# Side-chain swaps in a nanobody against a DUF3219 domain-containing protein

The starting design is a nanobody (VHH) modelled against a DUF3219 domain-containing protein from Bacillales, where it sits across a helix, a strand and their adjoining loops. All structures and binding outcomes described here come from computation, and none has been measured.

Target sequence: MALQISTSVEVYGTQLMFVNSYHQIDLINGNKEGLSMTVSVYDNHLKGNLIEQRSYSFVPSVAIDALNFIAQGYIYLKAQPEYAGAVDIIEEGITA

Starting nanobody: EVQLVESGGGLVQAGGSLRLSCVASGISLGDGALAWYRQPPGNERDWVATIFNKTIEYADSVKGRFTVSRDNAKNTLYLQMNSLEPEDTATYYCWDVRNDIWGQGTLVTVSS

Computed backbone of the complex, before any changes:
């Protein structure tokens, strides 16, 4: 499970574009009062190069019918402006 | 049918206030992720705010002036806009992130 979206990073004063970069929640920790997560940004779905890591926090839902925390994490990410238009990847390396 | 319908827009003088509503039908808003975006005339759609469960985040340009709230009994997302400025003039949209559904928008015009 991951998100696919193009991203840009600055390297030595130059903006580098990574088309269809692969964004994966690699670490999530916390409890019902709050979750912290580390999102690893890879150059593409093959995960050959880690280009960036990002940190996010949110208060998860713990309702009986709530999604699992990882699924909630990806929904939270898609709600962020930098992830507008991101595509869900259900199986690694293939977009739906 | 799943729909989001915004309302509450209109003409207001600078310094004034408006409350926008986004009513959902066909889905329950619950604790889900919802966002407000706005599109100024002739410009791209800009992020305003996001709510997910108890977490609310605002764009820097609206912090302290705008407040998001959700009333699950009425299946409605609100945007309270205070201290309005002419730069807030835009069509305001709500967005259900999980289902990727946008409302049709409500126009807010702030005159000086």
């Amino acid at each position: 499970m991951a998100l696919q979206i193009s991203t840009s990073v600055e390297v030595y004063g130059t903006q580098l574009m990574f088309v269809n970069s692969y964004h994966q929640i690699d670490l999530i920790n916390g409890n019902k009062e709050g979750l912290s997560m580390t999102v690893s940004v890879y150059d593409n779905h093959l995960k050959g190069n880690l280009i960036e890591q990002r940190s996010y926090s949110f208060v998860p839902s713990v309702a009986i019918d709530a999604l699992n925390f990882i699924a909630q994490g990806y929904i939270y990410l898609k709600a962020q402006p930098e992830y507008a238009g991101a595509v869900d990847i259900i199986e690694e390396g293939i977009t739906a | 049918e799943v729909q989001l319908v915004e309302s509450g827009g209109g003409l207001v003088q600078a310094g004034g206030s408006l409350r926008l509503s986004c009513v959902a039908s066909g889905i329950s808003l619950g604790d889900g992720a919802l966002a407000w975006y706005r599109q100024p005339p002739g410009n791209e759609r800009d992020w305003v705010a996001t709510i997910f469960n108890k977490t609310i985040e605002y764009a820097d340009s609206v912090k302290g002036r705008f407040t998001v709230s959700r009333d699950n009994a009425k299946n409605t997302l609100y945007l309270q806009m205070n201290s309005l400025e002419p730069e807030d003039t835009a069509t305001y949209y709500c967005w259900d992130v999980r289902n990727d559904i946008w409302g049709q928008g409500t126009l807010v015009t702030v005159s000086s």

Residues are numbered sequentially along each chain, not by an antibody scheme. CDR2 supplies most of the interface. Its F52 lies against target F58, Q72, I75 and Y76, while its T50, N53 and T55 hydrogen-bond to the target backbone. Binder K54 rests on target V59, and binder E57 hydrogen-bonds to target Y76 and Q80. Around this center, D31 of CDR1 meets target S61, framework W47 meets target P81, and V97 and R98 of CDR3 lean on the helix. This design is the first parent sequence, and a mutant takes over that role only by improving on it.

1. D31L/R98L weakens predicted binding. Binder D31 gives up its hydrogen bond to target S61 for a leucine that only grazes target L67. Binder R98 lies against target L67 and I75, whereas L98 finds no lasting partner. Both swaps appear to add hydrophobic surface without burying it.

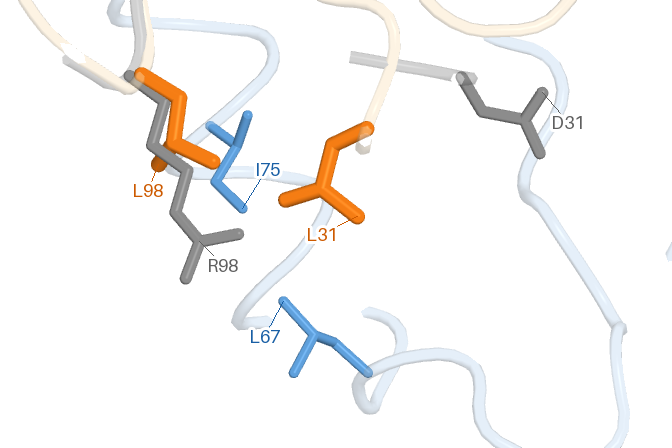
D31L/R98L near target L67 and I75, with the parent laid onto the new pose, old side chains in gray, new ones in orange and target residues in blue. The close-ups each come from a single predicted structure, whose polar contacts are dashed; some don't hold up in repeat predictions, and the text doesn't count them.

2. With T55Y/E57S, predicted binding is much weaker. In the parent sequence, T55 hydrogen-bonds to the backbone of target V59, and E57 to target Y76 and Q80. The mutant cannot be placed reliably. Tyrosine may be too bulky beside the backbone, and serine too short to reach glutamate's partners.

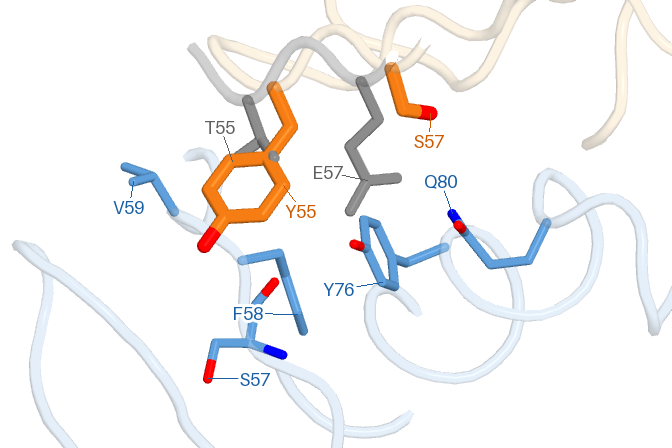
T55Y/E57S beside target F58, V59, Y76 and Q80.

3. A33S/N53Q gives weaker predicted binding. Binder position 33 only brushes the helix with either side chain. Binder Q53 keeps asparagine's hydrogen bond to the backbone of target V59, but loses the one to target P60 and the contact with target S61, perhaps because it is a carbon longer. Binder E57 also stops resting on target Y76.

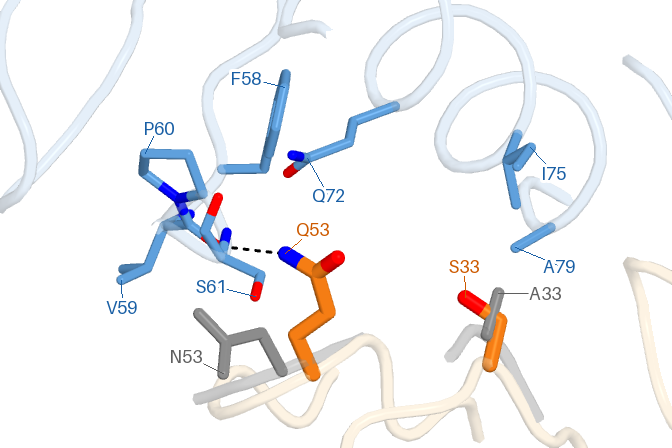
A33S/N53Q with target V59, P60, S61, I75 and A79.

4. Predicted binding for F52Y/V97W is much weaker. The parent sequence sets F52 between the target's strand and helix, and V97 against target K78 and A79. No dependable arrangement emerges for the mutant. Tryptophan is by far the larger change and may crowd the helix, though this pair cannot separate the two swaps.

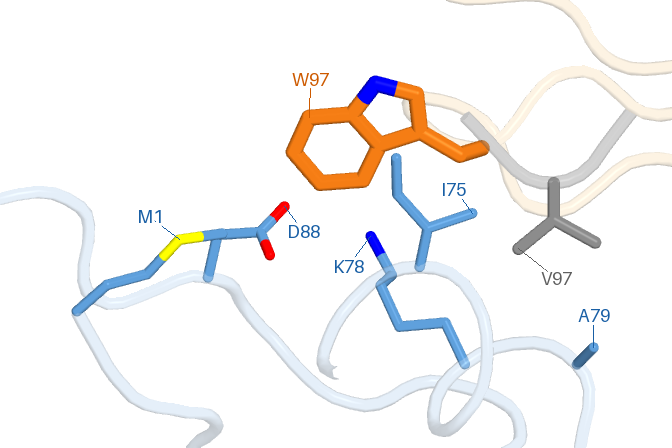
V97W with target I75, K78 and A79.

5. F52Y/N53L makes predicted binding stronger. Binder Y52 keeps the ring contacts with target F58, I75 and Y76, though not Q72. Binder L53 trades asparagine's backbone hydrogen bonds for packing against target F58, P60 and S61, which suggests that covering this largely nonpolar patch repays the loss. Elsewhere, binder W95 gains contact with target A84, binder D31 loses its hydrogen bond to target S61, and binder R98 leaves target L67. Both swaps enter the parent sequence.

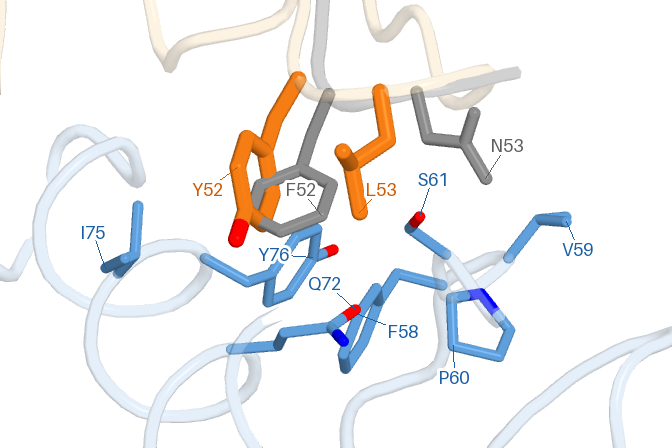
F52Y/N53L among target F58, P60, S61, I75 and Y76.

6. Y52H/T55F leaves predicted binding much weaker. In the parent sequence, T55 now touches target F58 as well as bonding to the backbone of target V59. Phenylalanine has no hydroxyl to offer there, and histidine presents a smaller, more polar ring to target F58, I75 and Y76. Either could explain why the mutant has no well-defined position.

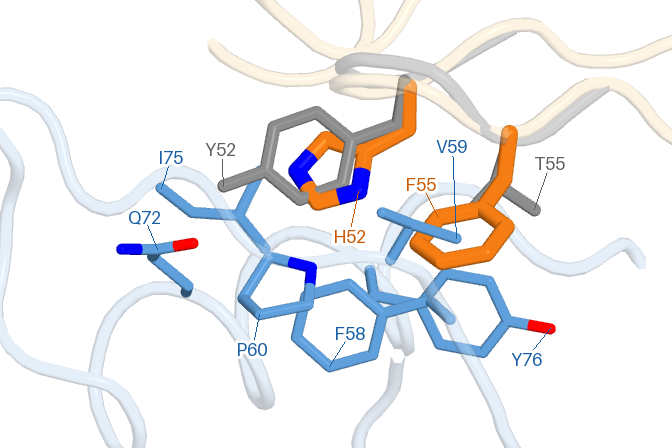
Y52H/T55F laid onto the parent pose, near target F58, V59, I75 and Y76.

7. Y52F/V97F has much weaker predicted binding, and its placement is uncertain. Phenylalanine at binder position 52 already fits in the starting design, so suspicion falls on V97F. As with tryptophan in mutant 4, a ring may not fit where valine meets target K78 and A79.

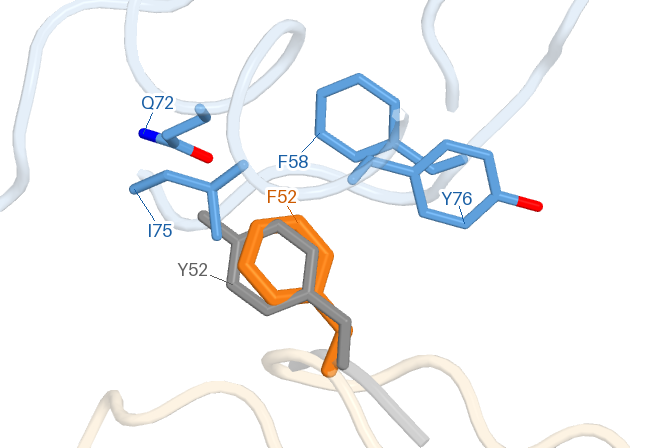
Y52F with target F58, Q72, I75 and Y76.

8. For T50I/Y52M, predicted binding is much weaker. Binder T50 touches target A79 and hydrogen-bonds to its backbone, a bond that an isoleucine side chain cannot make. Methionine replaces the flat ring of binder Y52 with a flexible chain. Without a trustworthy model of the complex, both remain possible causes.

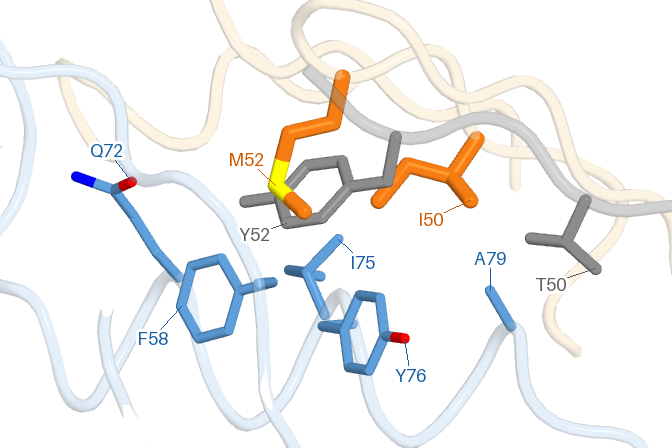
T50I/Y52M beside target F58, I75, Y76 and A79.

9. L53I/T55V yields much weaker predicted binding. Binder I53 touches the same target residues as leucine. Binder V55 rests on target V59 but loses threonine's hydrogen bond to that backbone and its contact with target F58. New hydrogen bonds, from binder D31 to target S61 and from binder Y52 to the backbone of target Q72, do not compensate. Since valine closely matches threonine in shape, the missing hydroxyl is a likely cause, although isoleucine's branching may contribute.

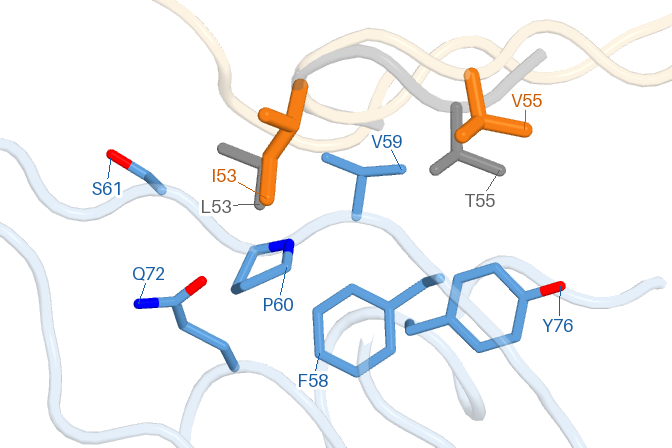
L53I/T55V against target F58, V59, P60 and S61.

10. Predicted binding becomes much weaker with T55Y/E57A. The swaps remove the side chains that bond to the backbone of target V59 and to target Y76 and Q80. As in mutant 2, the nanobody finds no clear seat, consistent with a need for at least one of these polar anchors.

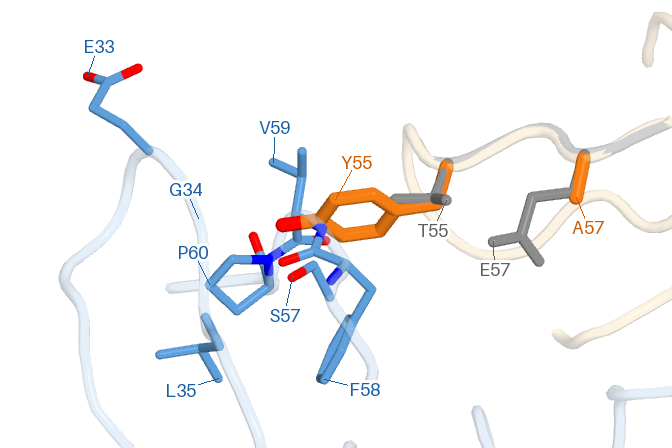
T55Y/E57A laid onto the parent pose, near target S57, F58, V59 and P60.

11. With E57D/R98K, predicted binding is stronger. The shorter binder D57 still touches and hydrogen-bonds to target Y76, but no longer bonds to target Q80. Binder K98 gives up arginine's contact with target I75 and forms no stable replacement. These losses do not explain the improvement. Both swaps join F52Y/N53L in the parent sequence.

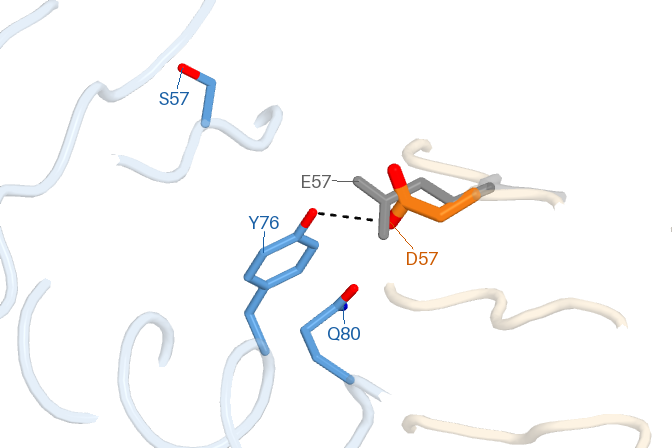
E57D with target S57, Y76 and Q80.

12. Y52D/D57P makes predicted binding much weaker, with no reliable docking. In the current parent sequence, Y52 lies against target F58, Q72, I75 and Y76, a mostly nonpolar site where aspartate's charge is probably costly to bury. Proline at binder position 57 cannot keep aspartate's bond to target Y76 and may distort the backbone.

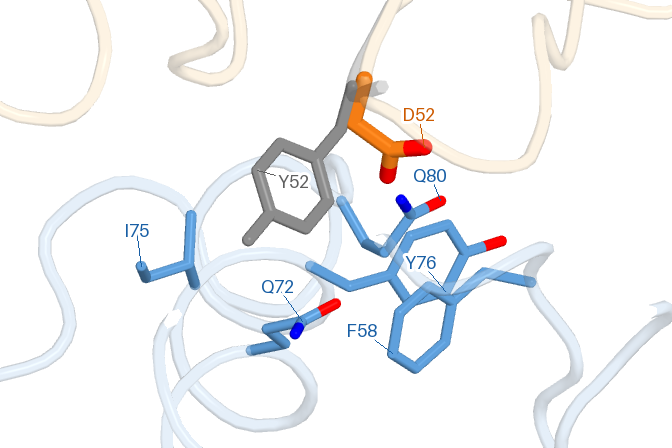
Y52D laid onto the parent pose, among target F58, Q72, I75 and Y76.

13. For Y52A/W95F, predicted binding is much weaker. Alanine removes the ring at the center of the interface, while phenylalanine shrinks the binder side chain that reaches target A84. Lost packing is a plausible cause, but the mutant's position is too uncertain to confirm it.

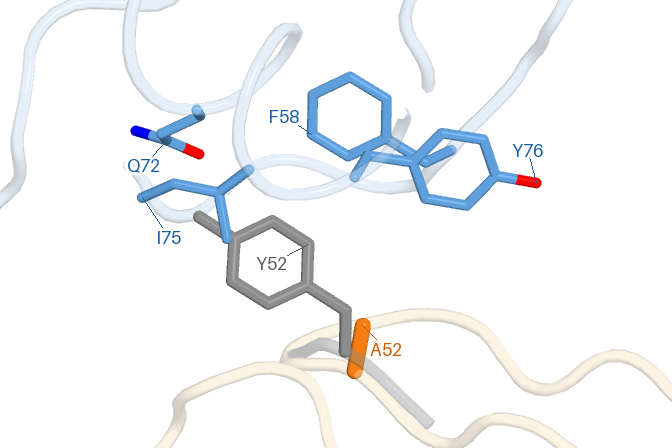
Y52A laid onto the parent pose, facing target F58, Q72, I75 and Y76.

14. T50V/L53S gives much weaker predicted binding and no convincing complex. Valine keeps the shape of binder T50 but lacks a hydroxyl for the backbone of target A79. Serine offers little of the surface with which binder L53 covers target F58, P60 and S61. Each site seems to prefer the polarity it already has.

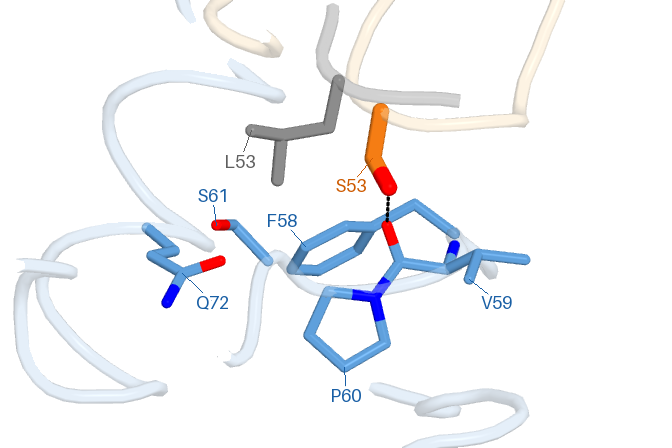
L53S near target F58, P60 and S61.

15. Predicted binding is much weaker for Y52A/L53N, and the mutant's orientation is unresolved. Binder Y52 and L53 both cover target F58, and the swaps reduce that cover together. Because the starting design accommodates N53, the loss of the ring is the likelier main cause.

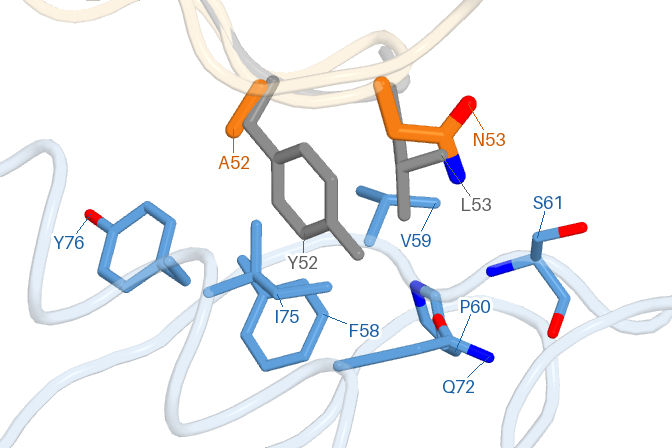
Y52A/L53N laid onto the parent pose, with target F58, P60, I75 and Y76.

16. Y52F/K54P results in much weaker predicted binding, without a settled placement. Phenylalanine retains a ring at binder position 52, but proline replaces the lysine resting on target V59. Its constrained backbone may reshape CDR2 and displace binder L53 and T55, though a cost from losing tyrosine's hydroxyl cannot be excluded.

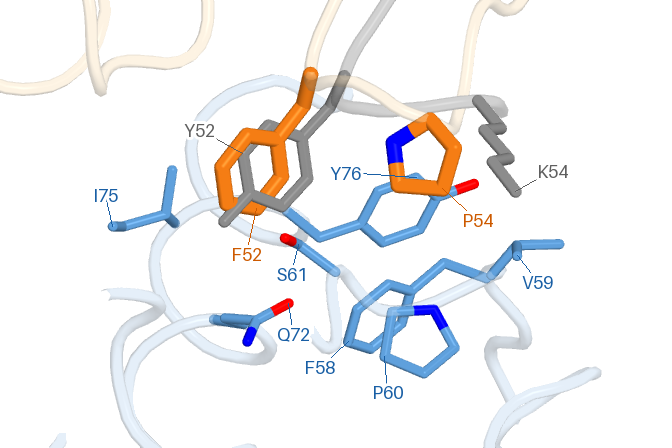
Y52F/K54P with target F58, V59, I75 and Y76.

17. With L53F/K54M, predicted binding is much weaker. Binder M54 touches target V59 just as lysine does. Binder F53 keeps target P60 and S61 but meets target V59 in place of F58. The ring may be unable to settle where leucine does, and the loss of lysine's charge may also matter.

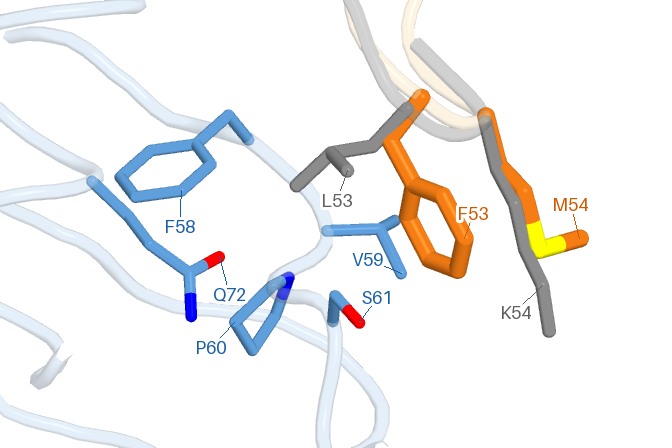
L53F/K54M beside target F58, V59, P60 and S61.

18. Y52R/L53R has much weaker predicted binding, and the nanobody docks differently. Binder R52 forms a salt bridge with target E82, hydrogen-bonds to target Y56 and lies against target E52 and R54, the latter a like charge. Binder R53 makes a backbone hydrogen bond to target E52. Two positive charges presumably suit the original patch around target F58 poorly, and the new polar contacts do not make up for leaving it.

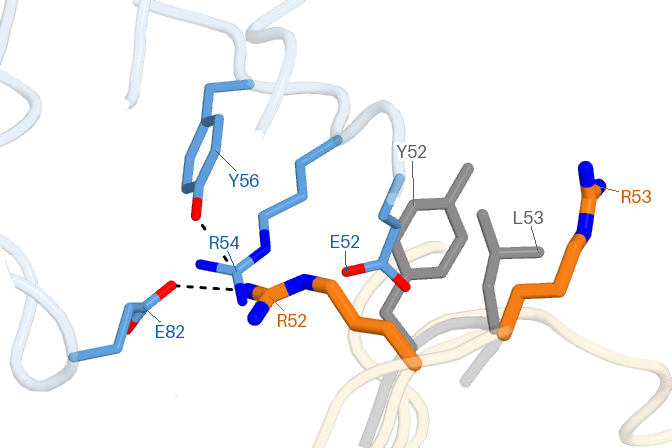
Y52R/L53R with target E52, R54, Y56 and E82, the parent laid onto the new pose.

The best design is mutant 11, which carries F52Y/N53L/E57D/R98K. Its predicted binding is much stronger than that of the starting design, and its interface is modelled with confidence.

Final nanobody: EVQLVESGGGLVQAGGSLRLSCVASGISLGDGALAWYRQPPGNERDWVATIYLKTIDYADSVKGRFTVSRDNAKNTLYLQMNSLEPEDTATYYCWDVKNDIWGQGTLVTVSS

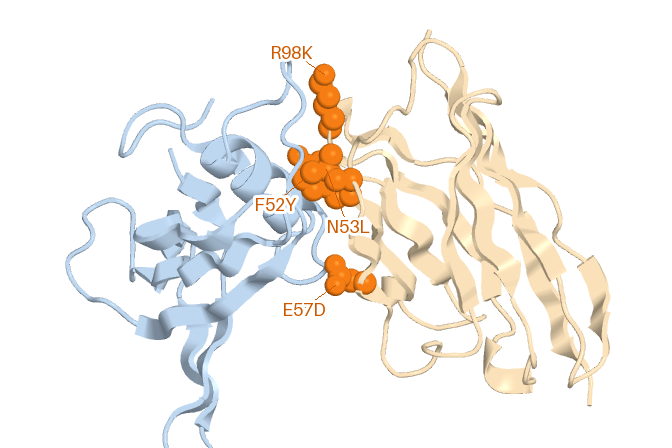
The final complex, with the target in pale blue, the binder in pale orange and the side chains of F52Y/N53L/E57D/R98K as orange spheres.

Because every mutant pairs two swaps, the preferences of single positions are inferences. The predictions favor a hydrophobic center in CDR2: an aromatic ring at binder position 52, tyrosine in the best design, against target F58, I75 and Y76, and leucine at binder position 53 over target F58 and P60. Around it they favor short polar side chains, with binder T50 and T55 bonding to the backbone of target A79 and V59, and binder D57 to target Y76. Binder W47, K54, W95 and the compact V97 complete the rim, while binder position 98 need not touch the target.

The predictions disfavor mutants that place small, charged or flexible side chains at binder position 52, replace the threonines at 50 or 55, put an aromatic ring at 53, 55 or 97, or introduce proline at 54 or 57. Added hydrophobicity appears to help only where it fits the target's nonpolar patch and leaves the two threonine hydrogen bonds intact.